Target: Anti-sigma factor antagonist, from a Chloroflexota bacterium: MSVRKANDAASVVDIHGEVTAAAENALMDAYTQASTAGARAIILNFGGLEYMNSSGIGLLVTLLIRVNRQKQRLLACGLSEHYRQIFELTRLNEAIGIYGTEAEALAAVG
Starting binder, a nanobody, with both chains numbered sequentially: QVQLVESGGGLVQVGGSLRLSCVVSGSGVRIFLMGWYRQAPGKRREMVADIIGDGSTDYAGSVKGRFTISRDNAKKTSYLQMNNVKPEDTGVYYCRLLSLEEYWGQGTQVTVSS

Predicted complex (target, then binder):
Amino acid sequence: MSVRKANDAASVVDIHGEVTAAAENALMDAYTQASTAGARAIILNFGGLEYMNSSGIGLLVTLLIRVNRQKQRLLACGLSEHYRQIFELTRLNEAIGIYGTEAEALAAVG
Amino acid sequence: QVQLVESGGGLVQVGGSLRLSCVVSGSGVRIFLMGWYRQAPGKRREMVADIIGDGSTDYAGSVKGRFTISRDNAKKTSYLQMNNVKPEDTGVYYCRLLSLEEYWGQGTQVTVSS
């Protein structure tokens, strides 16, 4: 995972490969880096996602809890249709802002 | 107030079976993930199994094929069916709920005896 500062308010975490229980340290380190840099919004870009399981969904919820406690916003973009449907079936789409593109997610931060 | 009520722990012989239950109490709680973790003395708490709303599951390699997690959404309950238990399964088992907050049960002891 890599972290990019998109603007003064938002950082993007680029998700590559797999999001499973093994991704915990990488995901939380990326969040800490973005949060320490002053982000009010954290955008997860799933464009590079190859696989995610139920433990990976659990990591996203754990991240959501931390983001909410810091009064930040959590957004997602670049989800395949398969994973967009999983967000809907798990109702994560009601708590995480889902956008088609990074540009759309950045516009929603405003 | 959200609380997790665990039951079903106890003594079980090697090769035996045990079923753990975890009931989520409290109104209006949103359940994203229910899971089970365990902790043996002197070890870190480790994931055993989890389940999310679409029914998909994940398991620790050490329990795959022997343990099954399930959930009853109407009862807000998760179950851990433990089959063919081994001595290394001994420990305190904790129910985990991921909602808009993270919740843990108080733990239930499982002891596998030969």
């Amino acid at each position: 995972m890599s972290v990019r500062k998109a603007n003064d308010a938002a950082s993007v975490v680029d998700i590559h490969g797999e999001v499973t229980a093994a991704a915990e340290n990488a995901l939380m380190d990326a969040y800490t880096q973005a949060s320490t840099a002053g982000a009010r919004a954290i955008i997860l870009n799933f464009g590079g996602l190859e696989y995610m399981n139920s433990s990976g969904i659990g990591l996203l919820v754990t991240l959501l809890i931390r983001v909410n406690r810091q009064k930040q916003r959590l957004l997602a973009c670049g989800l395949s249709e398969h994973y967009r449907q999983i967000f809907e079936l798990t109702r994560l789409n009601e708590a995480i802002g889902i956008y088609g593109t990074e540009a759309e997610a950045l516009a929603a931060v405003g | 107030q959200v609380q997790l009520v665990e039951s079903g722990g106890g003594l079980v012989q090697v090769g035996g079976s045990l079923r753990l239950s975890c009931v989520v109490s409290g109104s209006g709680v949103r359940i994203f993930l229910m899971g089970w973790y365990r902790q043996a003395p002197g070890k870190r708490r480790e994931m055993v199994a989890d389940i999310i709303g679409d029914g998909s599951t994940d398991y620790a390699g050490s329990v795959k094929g022997r343990f099954t997690i399930s959930r009853d959404n109407a009862k807000k309950t998760s179950y851990l069916q433990m089959n063919n238990v081994k001595p290394e399964d001994t420990g305190v088992y904790y129910c985990r709920l991921l909602s808009l907050e993270e919740y843990w049960g108080q733990g239930t002891q499982v002891t596998v005896s030969s």

The structures and the binding verdicts here all come from a prediction model's view of the interface; none is a lab measurement.

Researcher: Trial 1 is G53L, in CDR2, the second binding loop. What's the binding verdict?

Modeller: Unfavorable: much weaker predicted binding, so the starting design stays the current lead. The binder's G53 only brushes the target's L89 and T90. With L53 the model settles on no reliable arrangement, so there are no new contacts to read. My inference is size: leucine is far bulkier than glycine.

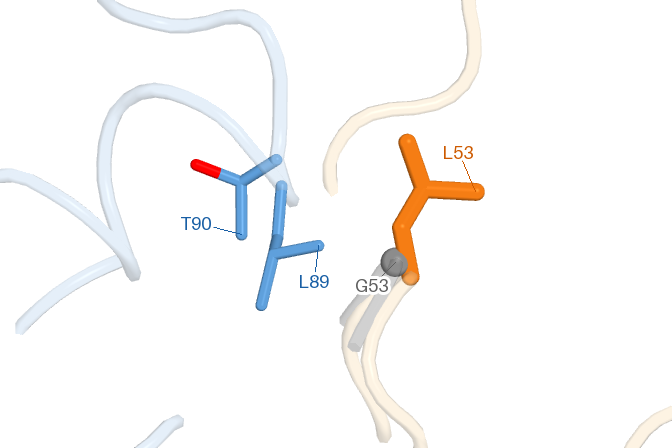
Close-up of G53L, with the old side chain gray, the new one orange and the target's L89 and T90 blue. These views use one predicted model apiece and draw its polar contacts as dashes; some don't hold up in repeat predictions, and the text doesn't count them.

Researcher: Trial 2 is T57Y, also in CDR2. Is this a worse binder than the current lead?

Modeller: Yes, it is predicted to bind far worse, and the lead is unchanged. T57 uses its backbone to hydrogen-bond the target's S54, and Y57 keeps that bond. The listed contact therefore can't explain the drop. Tyrosine's large ring may simply be too big for this spot.

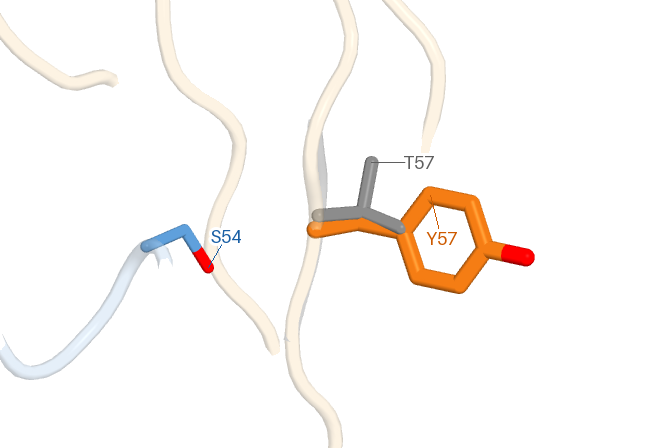
Close-up of T57Y beside the target's S54.

Researcher: Trial 3 is F32T/L98F, one change in CDR1 and one in CDR3. Does the pair weaken binding?

Modeller: Yes, by a wide margin in the prediction, and the lead stays. In the lead, the binder's F32 rests against the target's V61 and L92, while L98 sits against G58 and V61. The variant's placement is too uncertain to show what replaces those contacts. Threonine offers less nonpolar surface than phenylalanine, which may hurt, but the trial can't separate the two changes.

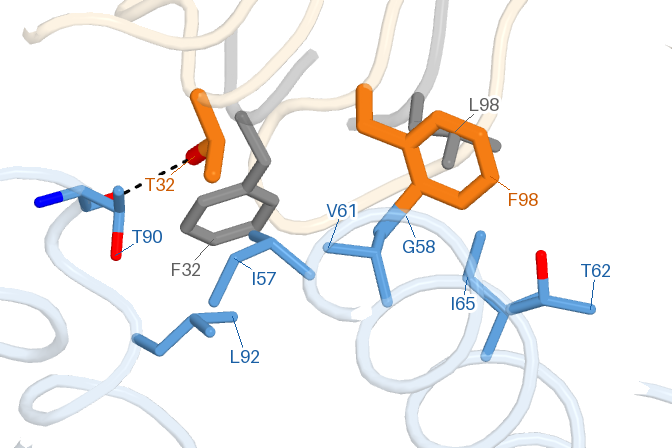
Close-up of F32T/L98F, with the target's I57, G58, V61, T62, I65, T90 and L92.

Researcher: Trial 4 is S99I, in CDR3. Is it likely to gain or lose affinity for the target?

Modeller: Likely to lose a lot of affinity, by prediction, so the lead holds. S99 lightly touches the target's V61 and I65. Those are nonpolar neighbors, so isoleucine looks reasonable on polarity alone, yet the model finds no dependable pose for it. Its extra bulk is a possible reason.

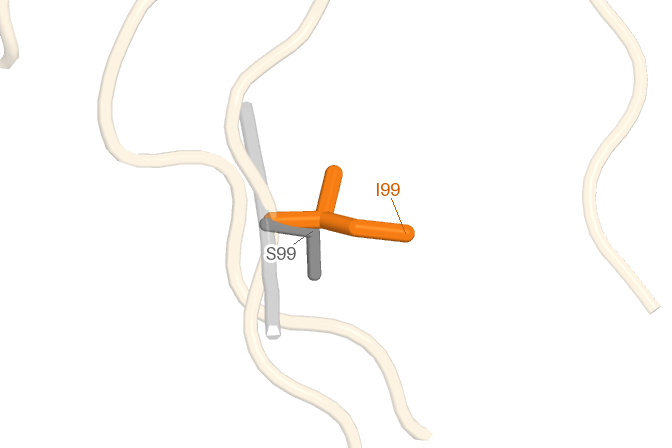
Close-up of S99I laid onto the earlier design's pose, with no target residue close enough to be drawn.

Researcher: Trial 5 is T57A, back in CDR2. What's the verdict?

Modeller: Unfavorable: weaker predicted binding, and the lead stays. The backbone hydrogen bond from T57 to the target's S54 disappears, and A57 makes only slight contact with that serine. The lost bond is the visible difference, though one trial doesn't prove it is the cause.

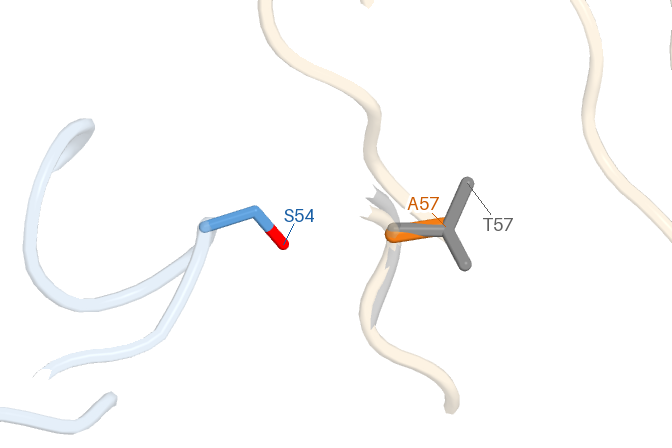
Close-up of T57A beside the target's S54.

Researcher: Trial 6 is G53Q/R96N, in CDR2 and CDR3. Is the result a worse binder than the current lead?

Modeller: Yes, far worse in the prediction, and the lead is kept. G53 has only faint contact with the target's L89 and T90, while R96 hydrogen-bonds T62. Neither new residue has a trustworthy placement. Asparagine is shorter than arginine and uncharged, so that bond may be lost, but the changes came together and can't be ranked.

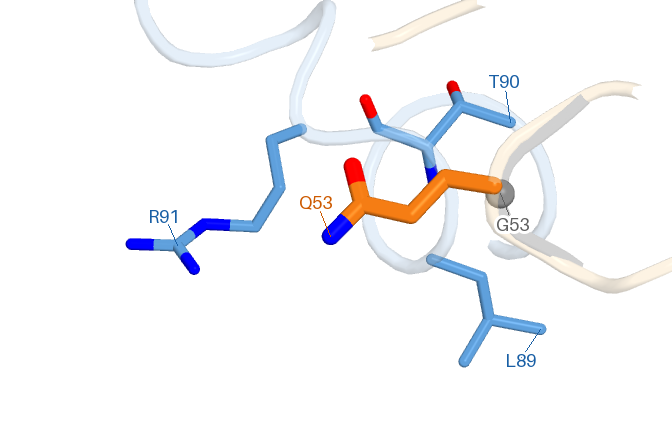
Close-up of G53Q laid onto the earlier design's pose, with the target's L89, T90 and R91.

Researcher: Trial 7 is R30V/L33Q, both in CDR1. Does it weaken binding?

Modeller: No, it is predicted to strengthen it, and R30V/L33Q becomes the current lead. R30 forms a salt bridge with the target's E94 but also sits near R91, which carries the same positive charge. V30 rests against R91 instead. Q33 hydrogen-bonds the backbone of S54, where L33 only skimmed S54 and G58. F32 gains contact with R91 too. Relief from the like charges may help, but the pair shares the credit.

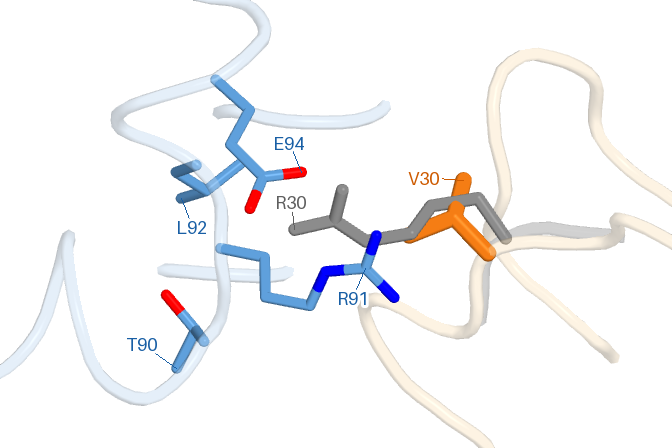
Close-up of R30V, with the target's T90, R91, L92 and E94.

Researcher: Trial 8 is V30R/Q33E, again in CDR1. Is it likely to gain or lose affinity?

Modeller: Likely to lose affinity, by prediction, so V30 and Q33 stay in the lead. R30 regains its salt bridge with the target's E94 and also its unfavorable closeness to R91. E33 hydrogen-bonds the backbone of G58 rather than that of S54. The returning like charge is a plausible cost, though the swap at 33 may matter as well.

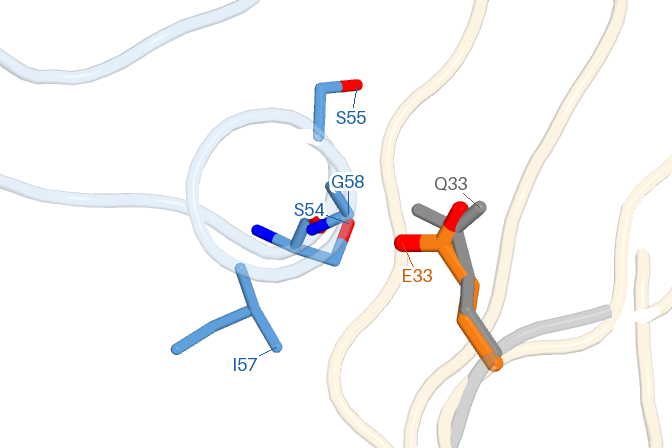
Close-up of Q33E, with the target's S54, S55, I57 and G58.

Researcher: Trial 9 is F32W/D58H, in CDR1 and CDR2. What's the verdict?

Modeller: Unfavorable: much weaker predicted binding, with no change of lead. F32 lies against the target's V61, R91 and L92. D58 hydrogen-bonds N53 and S55, adds a backbone bond to S54, and touches S55. The model can't place the variant reliably. Histidine lacks aspartate's negative charge and tryptophan is larger than phenylalanine; either could matter.

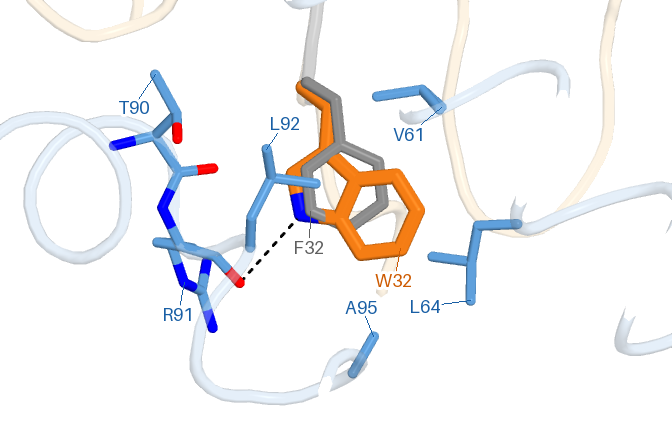
Close-up of F32W, with the target's V61, L64, T90, R91, L92 and A95.

Researcher: Trial 10 is F32Y/L98Y, in CDR1 and CDR3. Is this a worse binder than the current lead?

Modeller: Yes, it is predicted to bind far worse, and the lead remains. Both original side chains are nonpolar: F32 meets the target's V61, R91 and L92, and L98 meets G58 and V61. Tyrosine brings a polar hydroxyl to each position, which may suit these surfaces less well. With no clear pose and two changes, that stays tentative.

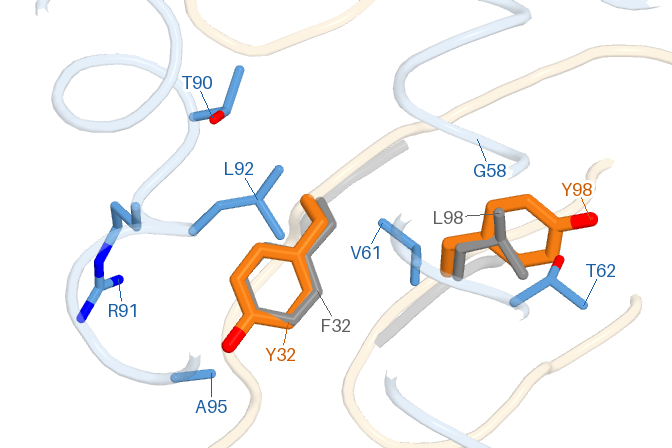
Close-up of F32Y/L98Y, with the target's G58, V61, T62, T90, R91, L92 and A95.

Researcher: Trial 11 is D58Q alone, in CDR2. Does it weaken binding?

Modeller: Yes, strongly, according to the prediction, so D58 stays in the lead. This trial isolates position 58, where aspartate bonds with the target's N53, S54 and S55. Glutamine can hydrogen-bond too, but it is longer and has no charge. That difference probably matters, although the variant's own contacts can't be read with confidence.

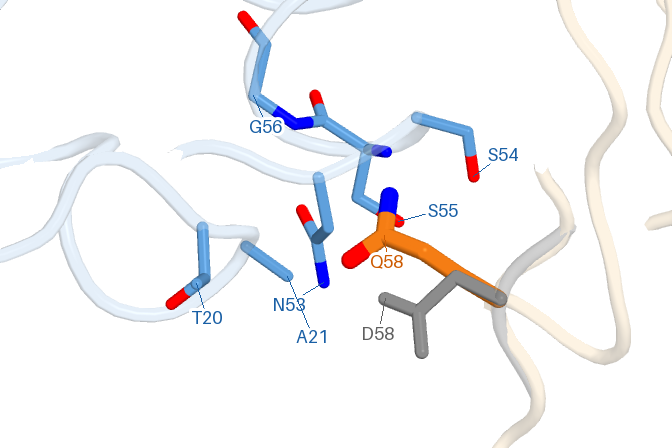
Close-up of D58Q laid onto the earlier design's pose, with the target's T20, A21, N53, S54, S55 and G56.

Researcher: Trial 12 is T57S, in CDR2. Is it likely to gain or lose affinity?

Modeller: Likely to gain affinity, by prediction, and S57 joins V30 and Q33 in the current lead. The contacts don't explain why: T57's backbone hydrogen bond to the target's S54 is gone, and S57 has only slight contact there. So losing that bond need not be harmful, which weakens it as an explanation for T57A.

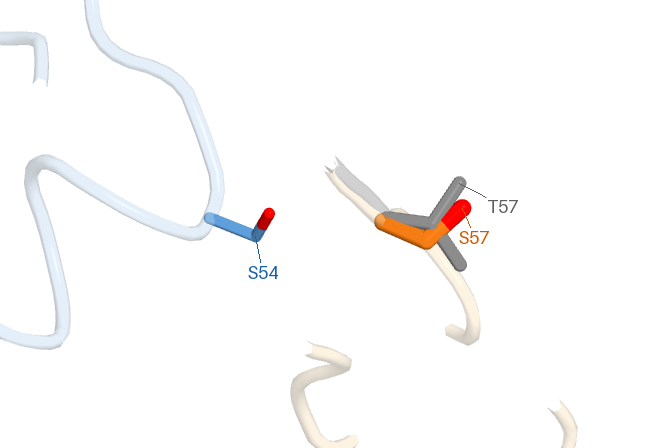
Close-up of T57S beside the target's S54.

Researcher: Trial 13 is D50S/I52V, both in CDR2. What's the verdict?

Modeller: Unfavorable: weaker predicted binding, and the lead stands. D50 hydrogen-bonds and touches the target's S54 and S55, whereas S50 keeps only a bond to S54. V52 still reaches the same S54, I57 and T90 as I52. The visible loss is at position 50, but valine is also smaller than isoleucine, so the blame can't be assigned.

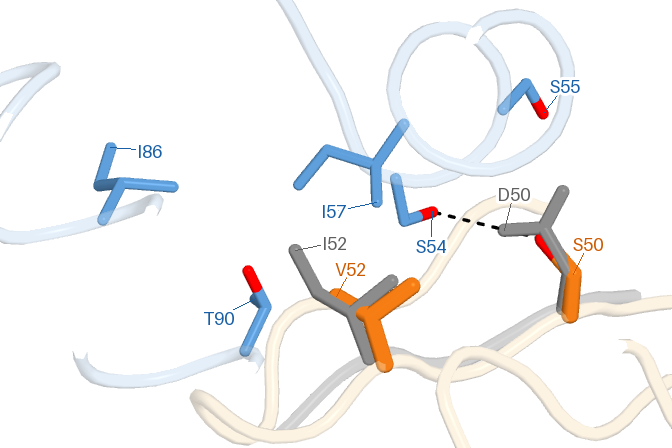
Close-up of D50S/I52V, with the target's S54, S55, I57, I86 and T90.

Researcher: Trial 14 is F32L/D58G, in CDR1 and CDR2. Is this a worse binder than the current lead?

Modeller: Yes, far worse by prediction, and the lead is retained. Leucine is nonpolar like phenylalanine but has no aromatic ring to set against the target's V61, R91 and L92. Glycine has no side chain to replace D58's bonds to N53 and S55. Either loss could contribute, and the uncertain pose doesn't separate them.

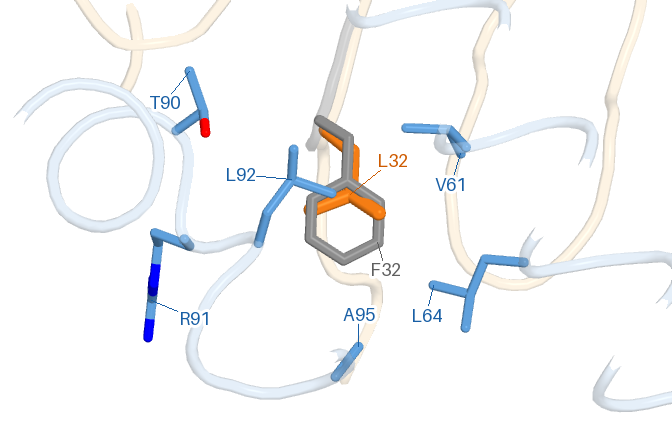
Close-up of F32L, with the target's V61, L64, T90, R91, L92 and A95.

Researcher: Trial 15 is E101L, in CDR3. Does it weaken binding?

Modeller: Yes, it is predicted to, and E101 stays in the lead. E101 makes a salt bridge with the target's R69. L101 can't, because it has no charge, and it only grazes I65. Losing that charge pairing is the likely reason.

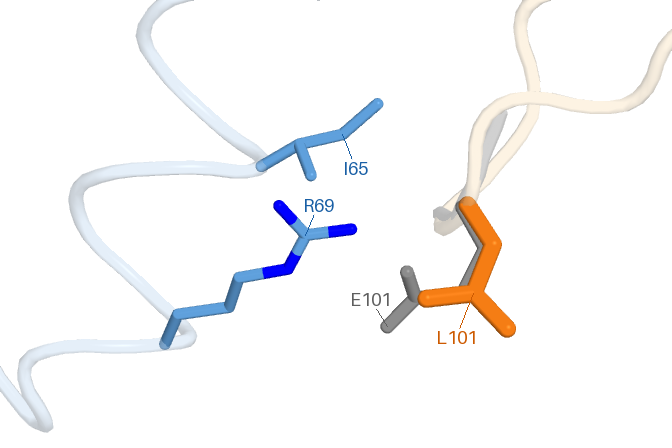
Close-up of E101L, with the target's I65 and R69.

Researcher: Trial 16 is S57A, in CDR2. Is it likely to gain or lose affinity?

Modeller: Likely neither; predicted affinity about holds, and the lead keeps S57. Serine and alanine both touch the target's S54 only lightly, which fits the even result. Serine's hydroxyl seems to add little here.

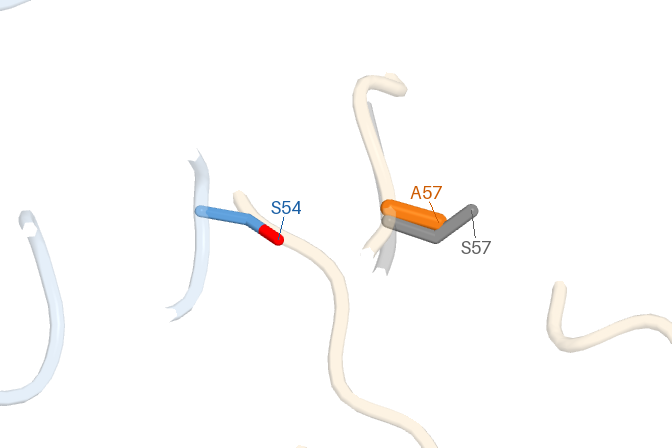
Close-up of S57A beside the target's S54.

Researcher: Trial 17 is L98E, in CDR3. What's the verdict?

Modeller: Unfavorable: much weaker predicted binding, so L98 remains in the lead. This trial tests position 98 alone. L98 sits against the target's G58 and V61, a nonpolar setting where glutamate's negative charge is probably unwelcome. The model gives no firm pose for E98.

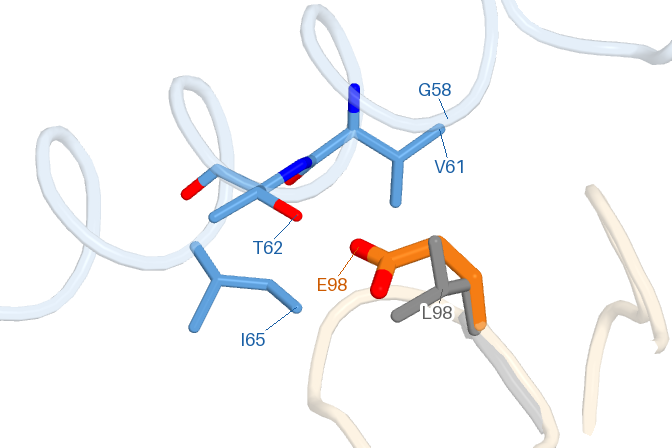
Close-up of L98E laid onto the earlier design's pose, with the target's G58, V61, T62 and I65.

Researcher: Trial 18 is V30N/G55D, in CDR1 and CDR2. Is it a worse binder than the current lead?

Modeller: Yes, it is predicted to bind far worse, and the lead is unchanged. V30 rests against the target's R91, while G55 has no lasting contact with the target. Asparagine is more polar than valine and may suit that spot less, but G55D could equally be responsible. The contacts don't settle it.

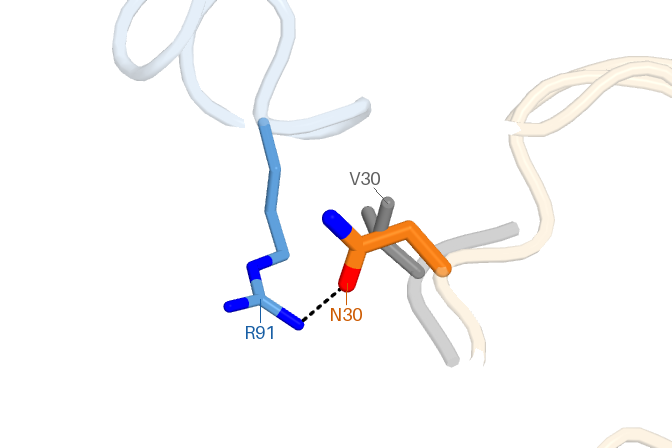
Close-up of V30N beside the target's R91.

Researcher: Trial 19 is I52L/S99M, in CDR2 and CDR3. Does it weaken binding?

Modeller: Yes, heavily, in the prediction, and the lead stays as it is. I52 touches the target's S54, I57 and T90, and S99 just reaches V61 and I65. Leucine is as nonpolar as isoleucine, so polarity doesn't explain a problem at 52. Methionine's bulk at 99 is a possible cause, but the pose is unclear and the changes are paired.

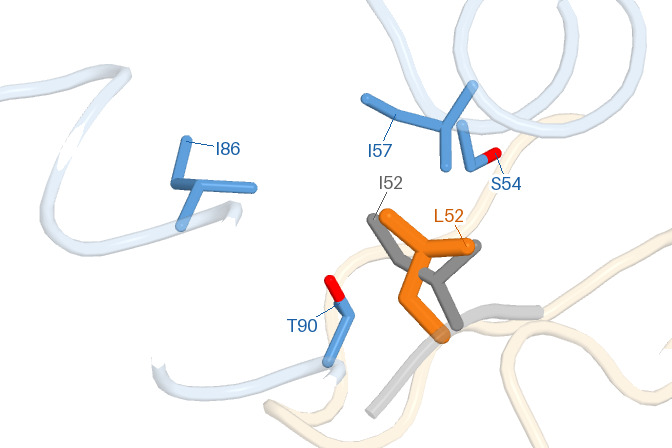
Close-up of I52L, with the target's S54, I57, I86 and T90.

Researcher: Which design is the overall best, then?

Modeller: The one carrying R30V, L33Q and T57S, predicted to bind far more strongly than the start.

Final binder: QVQLVESGGGLVQVGGSLRLSCVVSGSGVVIFQMGWYRQAPGKRREMVADIIGDGSSDYAGSVKGRFTISRDNAKKTSYLQMNNVKPEDTGVYYCRLLSLEEYWGQGTQVTVSS

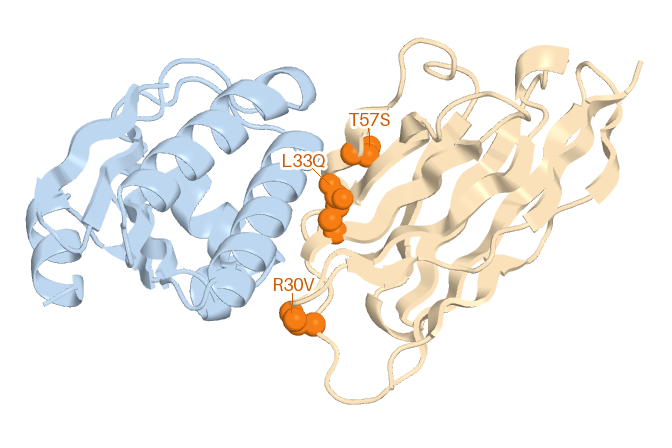
The whole final complex, with the target pale blue, the binder pale orange and the side chains that differ from the start as orange spheres.

Researcher: What does this target want from a binder?

Modeller: In CDR1, the predictions favor V30 with Q33: a nonpolar side chain against the target's R91, and a polar one bonding S54's backbone. Arginine at 30 is best avoided near R91, though both positions changed together each time. F32 is worth keeping against V61, R91 and L92. Threonine, tryptophan, tyrosine and leucine all fare much worse there, but always alongside a second change.

In CDR2, D58 has the clearest support: the predictions favor its short, negative side chain by N53, S54 and S55, and glutamine alone is much worse. D50 and I52 are safest kept, though neither is tested alone. Position 57 favors something small: serine beats threonine, alanine about matches serine, and tyrosine is much worse. Alanine did lose to threonine in the starting design, so the preference isn't simple. Glycine suits 53, where leucine alone is much worse.

In CDR3, the predictions favor nonpolar L98 against G58 and V61, with negative charge avoided, and negative E101 to pair with R69. S99 is best left small, since isoleucine alone is much worse.